Substitutions in a nanobody directed at a Duncaniella TrkA C-terminal domain-containing protein

The surface that the nanobody covers on its target, a TrkA C-terminal domain-containing protein from Duncaniella, is assembled from loops, strands and parts of helices. It presents hydrophobic side chains, exposed backbone groups and several charged residues. All structures and changes in binding described here are computed, and none has been measured.

Target sequence: LNKNLLASSRIFQMLLDSDTSTSKCLALADAEVAEIVAREGSKITRGPVKDLKLSRDMTIAGLIRDGKGYLVSGNTVIEPGDSVVVFTLNGVIHKVEKLFK

Starting nanobody sequence: QVQLQESGGGLVQPGGSLRLSCAASGFTILLARMGWFRQAPGKEREFVAASNSFGGSTNYADSVKGRFTISTDNAKNTVYLQMNSLNSGDTAVYYCAATLNLYNTDYSDEEFKYWGQGTQVTVSS

Modelled complex:
Amino acid sequence: LNKNLLASSRIFQMLLDSDTSTSKCLALADAEVAEIVAREGSKITRGPVKDLKLSRDMTIAGLIRDGKGYLVSGNTVIEPGDSVVVFTLNGVIHKVEKLFK
Amino acid sequence: QVQLQESGGGLVQPGGSLRLSCAASGFTILLARMGWFRQAPGKEREFVAASNSFGGSTNYADSVKGRFTISTDNAKNTVYLQMNSLNSGDTAVYYCAATLNLYNTDYSDEEFKYWGQGTQVTVSS
């Protein structure tokens, strides 16, 4: 298993609970996965996710807030201190990380 | 490398049906918004249908609603477009498209990053 996928496993389990299939987690091998803490004043916290004009090479799968995991929708507002699970393609993770600073 | 490969296009009579396929590689469609677009000669490329991951929501252009159905097979990493009740206005090159940004409310073609080469659908009278 990819270490990045294991680091995000709680949120993956929430996404896959209705299916219970672990094979879907392994299909993510071509993507970079990261858990990034949102800082106060960062671009990622400025409004609902749908309004942030995010990269076409990233998706936000979920967040951890106060020890609990939540799926993310377009109406979700990310708050300072949230640990956010992101998937990226094409090596854009460094650009994506800047959104959280 | 991300690749999208369409197939299933062809010549069909008015009122007929056709099923397009789009095989994806280099990413899982589970994490992506997948879409179908079409372009008739001399016209701008227009949105046809989209399917989002995780929630399975779908969207259709008004001109195809009720006649076309987008679907996915996550195990085969493949997206389909079932096209029924075809008419001459459906003649076009059909493109499969993808983006990892699941949260845009706009289905314009500039919101999709990855594109297939297209497959021709011709409805002959």

In the starting model, the binder's CDR3 loop lies against the target segment from L54 to I60, CDR1 meets target A27, L28, F87 and L89, and CDR2 reaches target L15. Each variant is made from, and compared with, the working design, meaning the best design up to that point. All substitutions are in the binder.

F112V replaces a CDR3 phenylalanine whose backbone hydrogen-bonds to target R56. The predicted effect is affinity-reducing, and the starting design is kept. The variant cannot be placed reliably on the target. Because the original contact uses the backbone, the ring may matter indirectly, by supporting the shape of the loop.

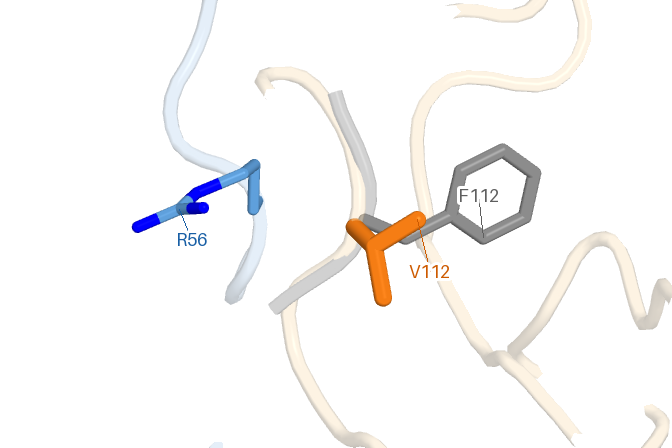
F112V is overlaid on the earlier pose near target R56, with the old side chain in gray, the new one in orange and the target in blue. Throughout, dashed lines are the polar contacts of just the one model drawn; the text follows the consensus of the predictions, so the two can differ.

L100M alters a CDR3 leucine that pairs backbone to backbone with target R56 and rests against D57, M58, T88 and L89. In the model, this substitution favors binding, and it enters the working design. M100 keeps the R56 bond, exchanges target T88 for F87 and adds a backbone hydrogen bond to T59, while binder Y114 loses contact with target L89. The longer, unbranched side chain probably fits more easily against the hydrophobic M58, F87 and L89 of the target.

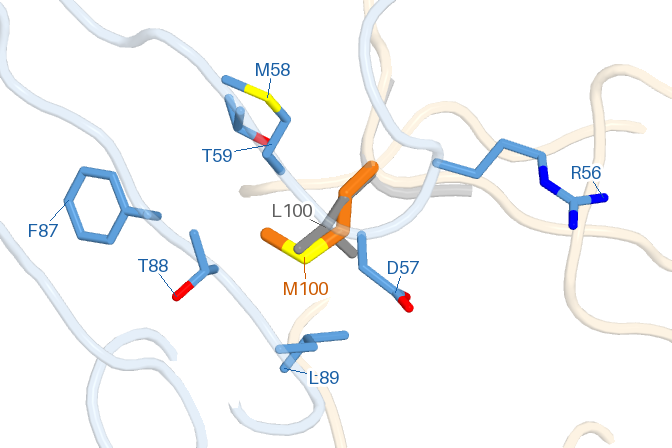
L100M is shown among target R56, D57, M58, T59, F87, T88 and L89.

N101D changes a CDR3 asparagine that lies against target L54 and hydrogen-bonds to its backbone. As a result, predicted affinity is lost, and N101 stays. Aspartate makes the same contacts, so these do not explain the loss. One possibility is the cost of partly burying a negative charge near backbone carbonyls.

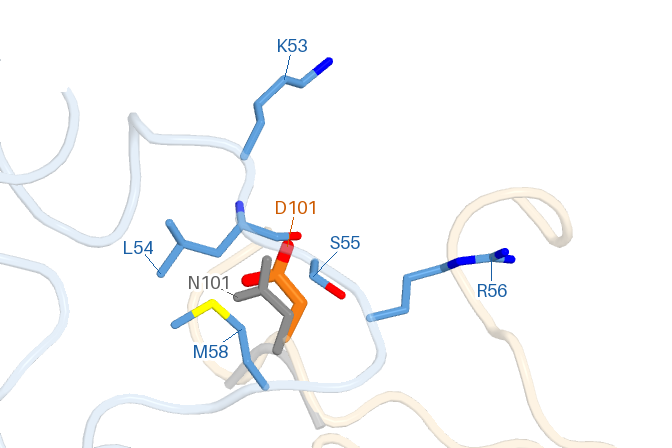
N101D is shown beside target K53, L54, S55, R56 and M58.

F54I/K113D replaces the CDR2 ring that now touches target L15 and A61, along with a CDR3 lysine that lies against target R56 and forms a salt bridge with D57. The pair is predicted to compromise binding severely and is dropped. No dependable pose emerges. An aspartate facing target D57 would plausibly be repelled, although its effect cannot be separated from removal of the ring.

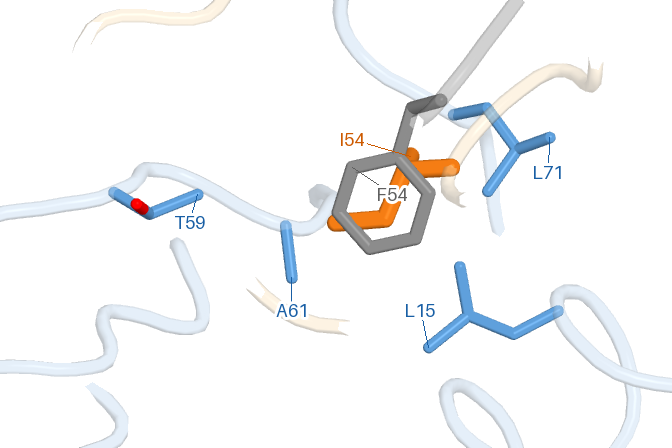
F54I is shown with target L15, T59, A61 and L71.

F54Y/E110F adds a hydroxyl to the same CDR2 ring and replaces a CDR3 glutamate whose backbone bonds to target R56. By the model's reckoning, the variant binds about as well as the working design, which is retained. Y54 touches target L15 and L71 instead of L15 and A61, F110 preserves the backbone bond, and binder Y114 regains target L89. Both changes may be tolerated because the ring and the backbone contact survive.

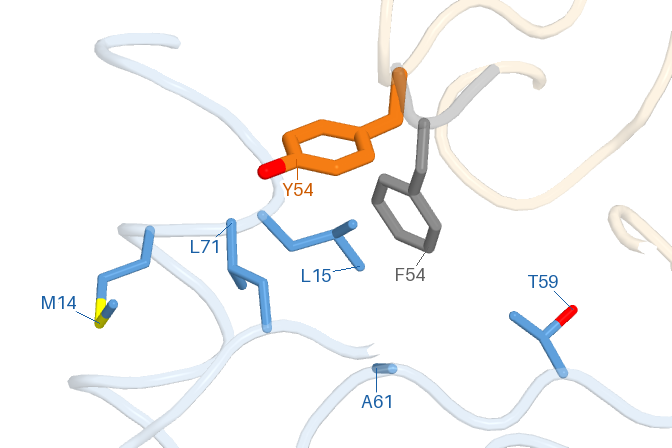
F54Y is shown with target M14, L15, T59, A61 and L71.

L102M/Y103W changes adjacent CDR3 residues. The leucine rests on target T59, while the tyrosine lies against target V49, K50 and V72 to G74 and hydrogen-bonds to the backbones of I60 and V72. The computed effect is strongly affinity-enhancing, and both substitutions are carried forward. M102 still touches T59, and W103 keeps most of the tyrosine's contacts, giving up K50 and the bond to V72. Nearby, binder N101 gains a backbone pairing with target M58, and binder M100 settles against target T59, to which binder L31 loses a backbone bond. The larger indole may fill its site better and seat the loop more closely, but neither substitution is tested alone.

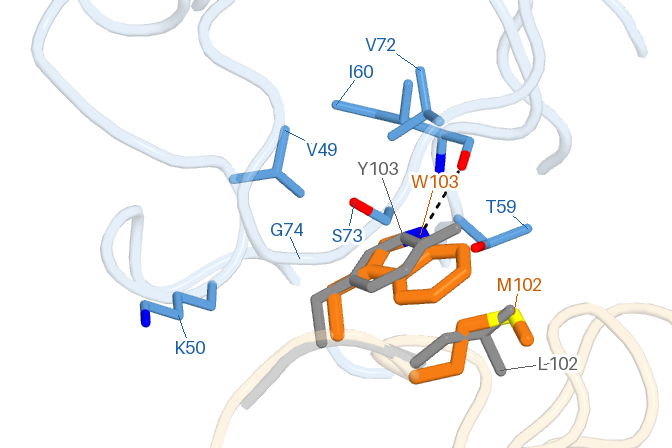
L102M and Y103W are shown with target V49, K50, T59, I60 and V72 to G74.

L30W/Y114L enlarges a CDR1 leucine that only grazes target L15 and removes a CDR3 tyrosine that hydrogen-bonds to target D57 and N90. In the prediction, the pair strongly disfavors binding, and it is not kept. Its placement on the target is uncertain. Leucine cannot supply the tyrosine's side-chain hydrogen bonds, and the tryptophan may also crowd the interface.

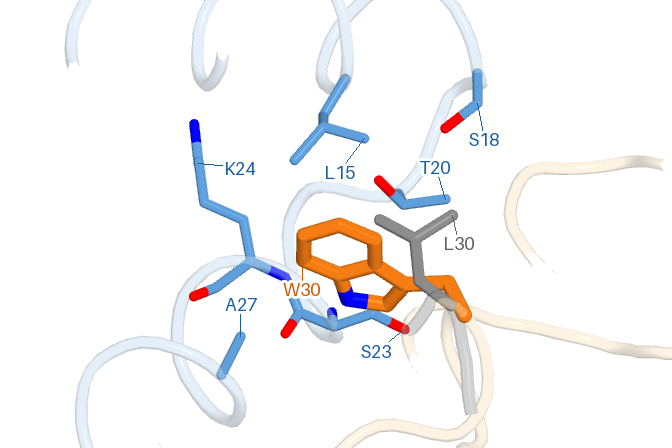
L30W is overlaid on the earlier pose near target L15, S18, T20, S23, K24 and A27.

F112M/Y114F replaces the residue whose backbone bonds to target R56 and takes the hydroxyl from the tyrosine that bonds to target D57 and N90. Much predicted affinity is lost, and the working design stands. The model finds no trustworthy pose. The missing hydroxyl could be responsible, but so could the missing ring at binder position 112, given the result for F112V.

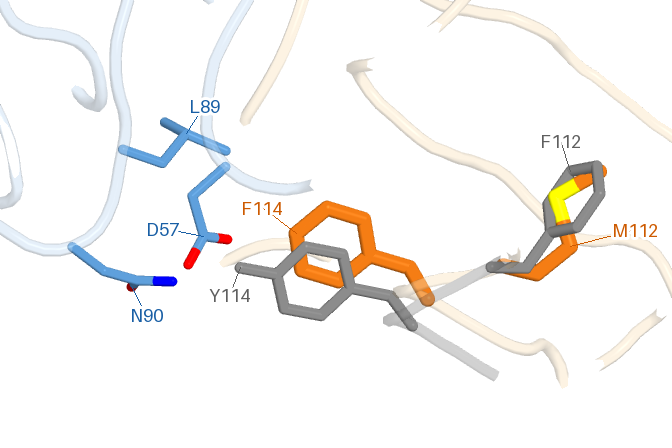
F112M and Y114F are shown with target D57, L89 and N90.

G26S adds a small side chain to a CDR1 glycine in marginal contact with target D30 and L89. The substitution appears neutral for computed binding and is not adopted. S26 merely brushes D30, and binder T28 picks up a contact with target L28. The position is probably too peripheral for so small a change to matter.

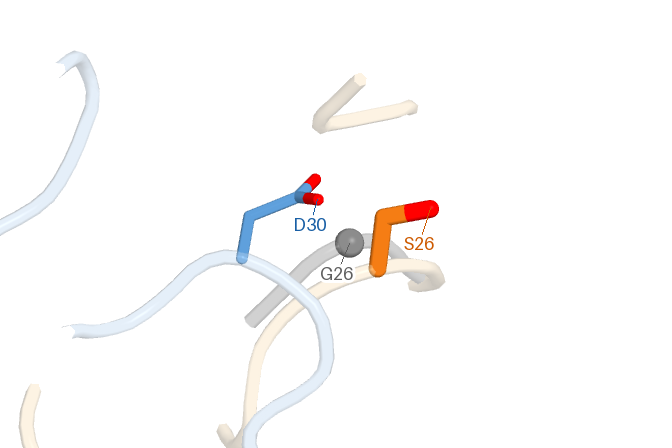
G26S is shown beside target D30.

L30N/Y114Q puts amides in place of the leucine near target L15 and the tyrosine bonded to target D57 and N90. The model rates this variant a far weaker binder than the working design, and it is discarded. Its pose is unresolved. Glutamine can form hydrogen bonds but may lack the reach and rigidity of tyrosine, and a cost from L30N cannot be excluded.

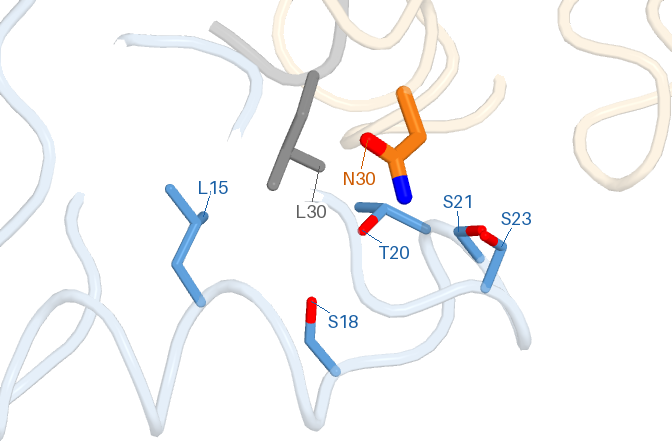
L30N is shown with target L15, S18, T20, S21 and S23.

L31V shortens a CDR1 leucine that sits against target T59 and F87. The predicted effect is affinity-neutral, so L31 stays. Valine reaches both residues, while binder T28 gains target L28 and binder M100 loses its packing against T59. A smaller aliphatic group seems sufficient to cover this strand surface.

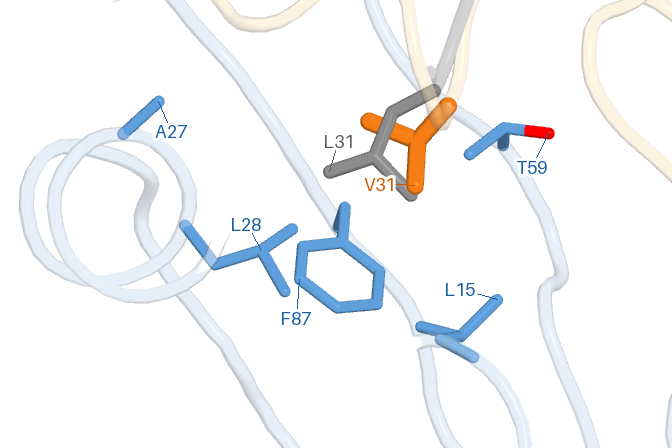
L31V is shown with target L15, A27, L28, T59 and F87.

K113W replaces the lysine that lies along target R56 and pairs with the charge of D57. This single substitution strongly disfavors modelled binding and is rejected. The variant has no well-defined position on the target. Loss of the salt bridge is a likely cause that also fits F54I/K113D, although the bulk of tryptophan may contribute.

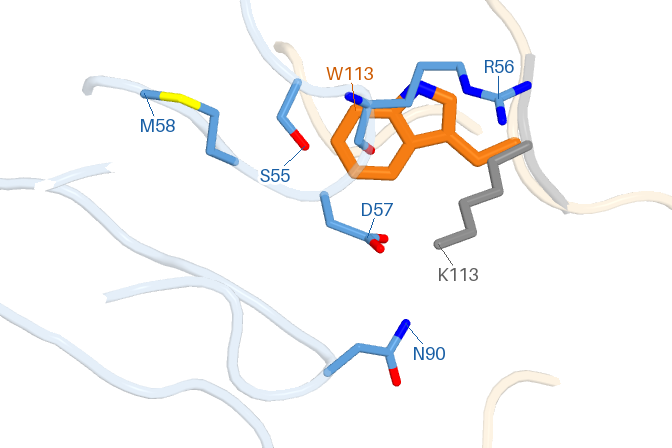
K113W is overlaid on the earlier pose near target S55, R56, D57, M58 and N90.

E111D/Y114K shortens a CDR3 glutamate that scarcely reaches target R56 and puts lysine in place of the tyrosine bonded to target D57 and N90. Predicted affinity falls sharply, and neither change is kept. No reliable complex is obtained. Lysine might be expected to suit D57, but in this pairing a positive charge does not seem to make up for the tyrosine.

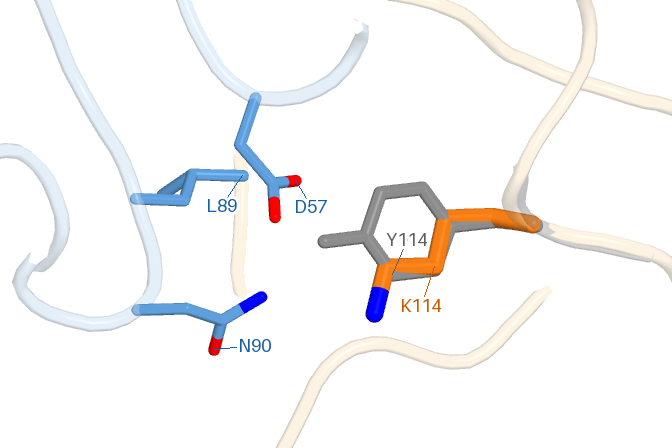
Y114K is overlaid on the earlier pose near target D57, L89 and N90.

N101S/F112Q alters the asparagine that engages target L54 and the M58 backbone, together with the phenylalanine whose backbone bonds to target R56. In the computation, the pair appears to compromise binding heavily, and it is set aside. S101 keeps the hydrogen bond to L54 but loses the packing there and the M58 pairing, while Q112 keeps its backbone bond. Binder K113 now lies close to the like charge of target R56, and binder W103 takes over from T105 against target K50. A looser loop and charge repulsion could both contribute.

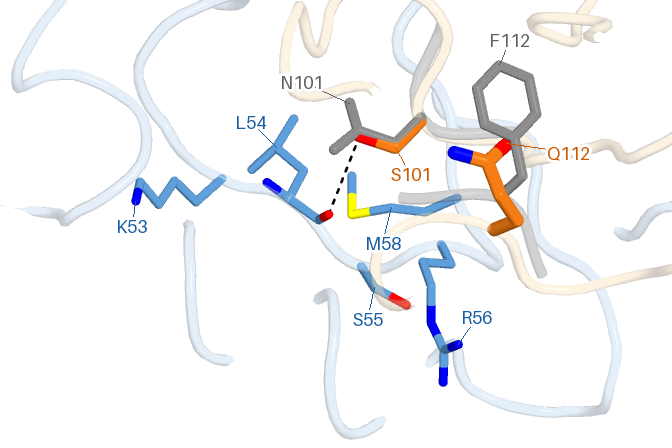
N101S and F112Q are shown with target K53, L54, S55, R56 and M58.

T28P/F112Y places proline at a CDR1 position touching target A27 and adds a hydroxyl to the phenylalanine whose backbone bonds to target R56. By the model's reckoning, this variant is a stronger binder, and it becomes the working design. P28 has no persistent target contact, and Y112 makes the same backbone bond. Binder W103 replaces T105 against target K50, and binder M100 loses its packing against target T59. These contacts do not readily explain the gain. Proline may stiffen CDR1, or tyrosine may better support CDR3.

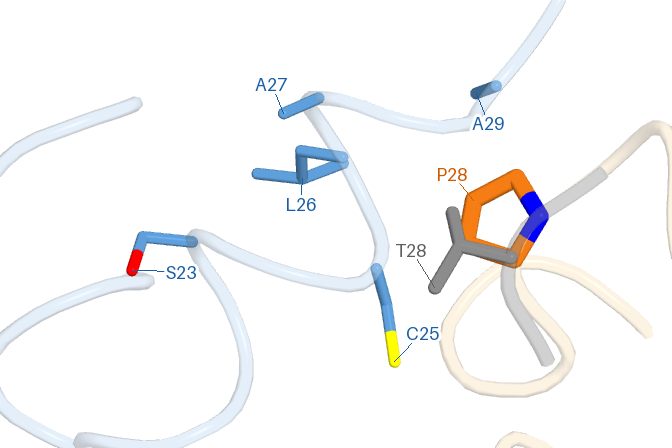
T28P is shown near target S23, C25, L26, A27 and A29.

F27L/L31I changes two CDR1 residues, the first resting on target L89 and the second on target T59 and F87. The computed effect is affinity-neutral, and the working design is unchanged. Both positions keep their partners, and I31 also reaches target L28. Binder M100 gains target T88, and the contact with target K50 passes from binder W103 back to T105. This patch seems to accept hydrophobic side chains of several shapes.

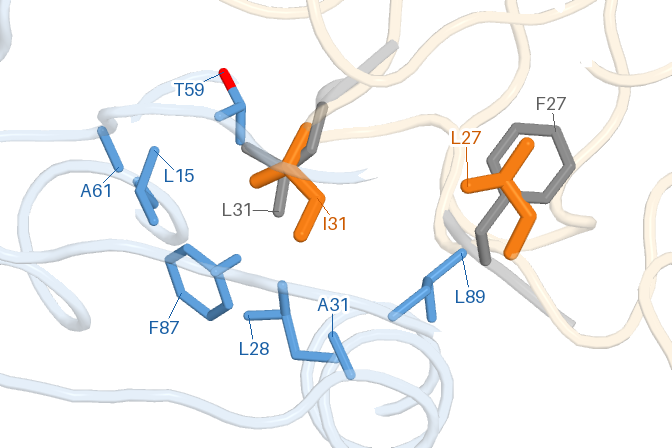
F27L and L31I are shown with target L15, L28, T59, F87 and L89.

L31R/Y114R puts arginines in place of the leucine on target T59 and F87 and the tyrosine that bonds to target D57 and N90 and again touches L89. The pair is predicted to disfavor binding strongly and is dropped. The model cannot settle on a pose. R31 would bring a charge onto a largely hydrophobic patch and R114 would remove the phenol ring, and either could account for the loss.

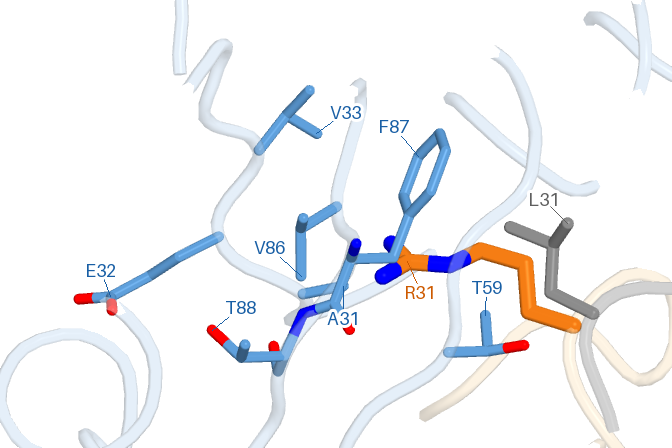
L31R is overlaid on the earlier pose near target A31, E32, V33, T59 and F87.

P28Y/T99W introduces large aromatics at the CDR1 proline, which has no lasting target contact, and at a CDR3 threonine that only skims target R56. A large loss of affinity is predicted, and the variant is not kept. With no credible pose the cause is uncertain, but tryptophan may crowd the neighboring CDR3 contacts, or tyrosine may undo a CDR1 shape set by proline.

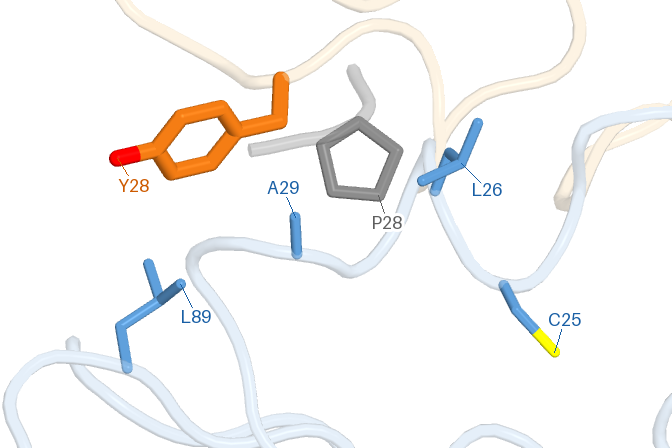
P28Y is shown near target C25, L26, A29 and L89.

The best design overall carries T28P/L100M/L102M/Y103W/F112Y. It is predicted to bind far better than the starting nanobody, and its interface is modelled with confidence.

Final nanobody sequence: QVQLQESGGGLVQPGGSLRLSCAASGFPILLARMGWFRQAPGKEREFVAASNSFGGSTNYADSVKGRFTISTDNAKNTVYLQMNSLNSGDTAVYYCAATMNMWNTDYSDEEYKYWGQGTQVTVSS

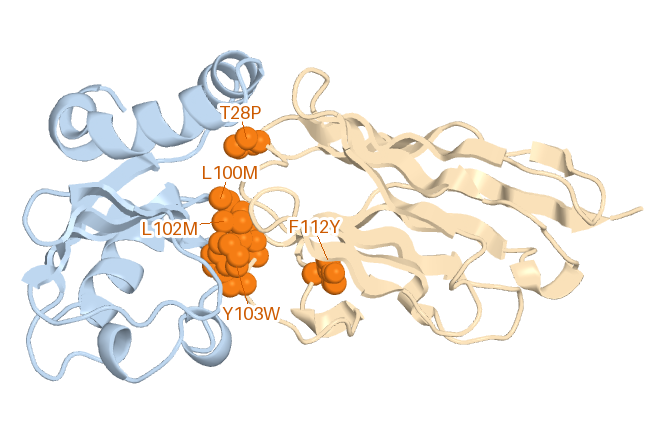
The final complex is shown with the target in pale blue, the binder in pale orange and the side chains that differ from the start as orange spheres.

The predictions favor a binder whose CDR3 follows the target segment from L54 to I60, combining backbone hydrogen bonds with hydrophobic packing. They prefer a flexible methionine at binder position 100, against target M58, F87 and L89, and a neutral asparagine over aspartate at 101. Methionine at 102 and tryptophan at 103 are favored as a pair, with the indole between target V49 and the V72 to G74 loop. Around target R56, D57 and N90, the preferred binder residues are an aromatic at 112, a positively charged lysine at 113 and tyrosine at 114, although every replacement of that tyrosine is accompanied by a second substitution.

Outside CDR3, the predictions accept several hydrophobic side chains at binder positions 27 and 31, facing target L89 and F87, and either phenylalanine or tyrosine at 54, facing target L15. Proline at 28 is favored in combination with Y112, and binder framework residue N74 adds a hydrogen bond to target D19. The predictions argue against removing the ring at 112, breaking the salt bridge from 113 or placing a negative charge at 101. On the less direct evidence of paired substitutions, they also argue against replacing Y114, charging position 31 or introducing bulky aromatics at 28, 30 or 99.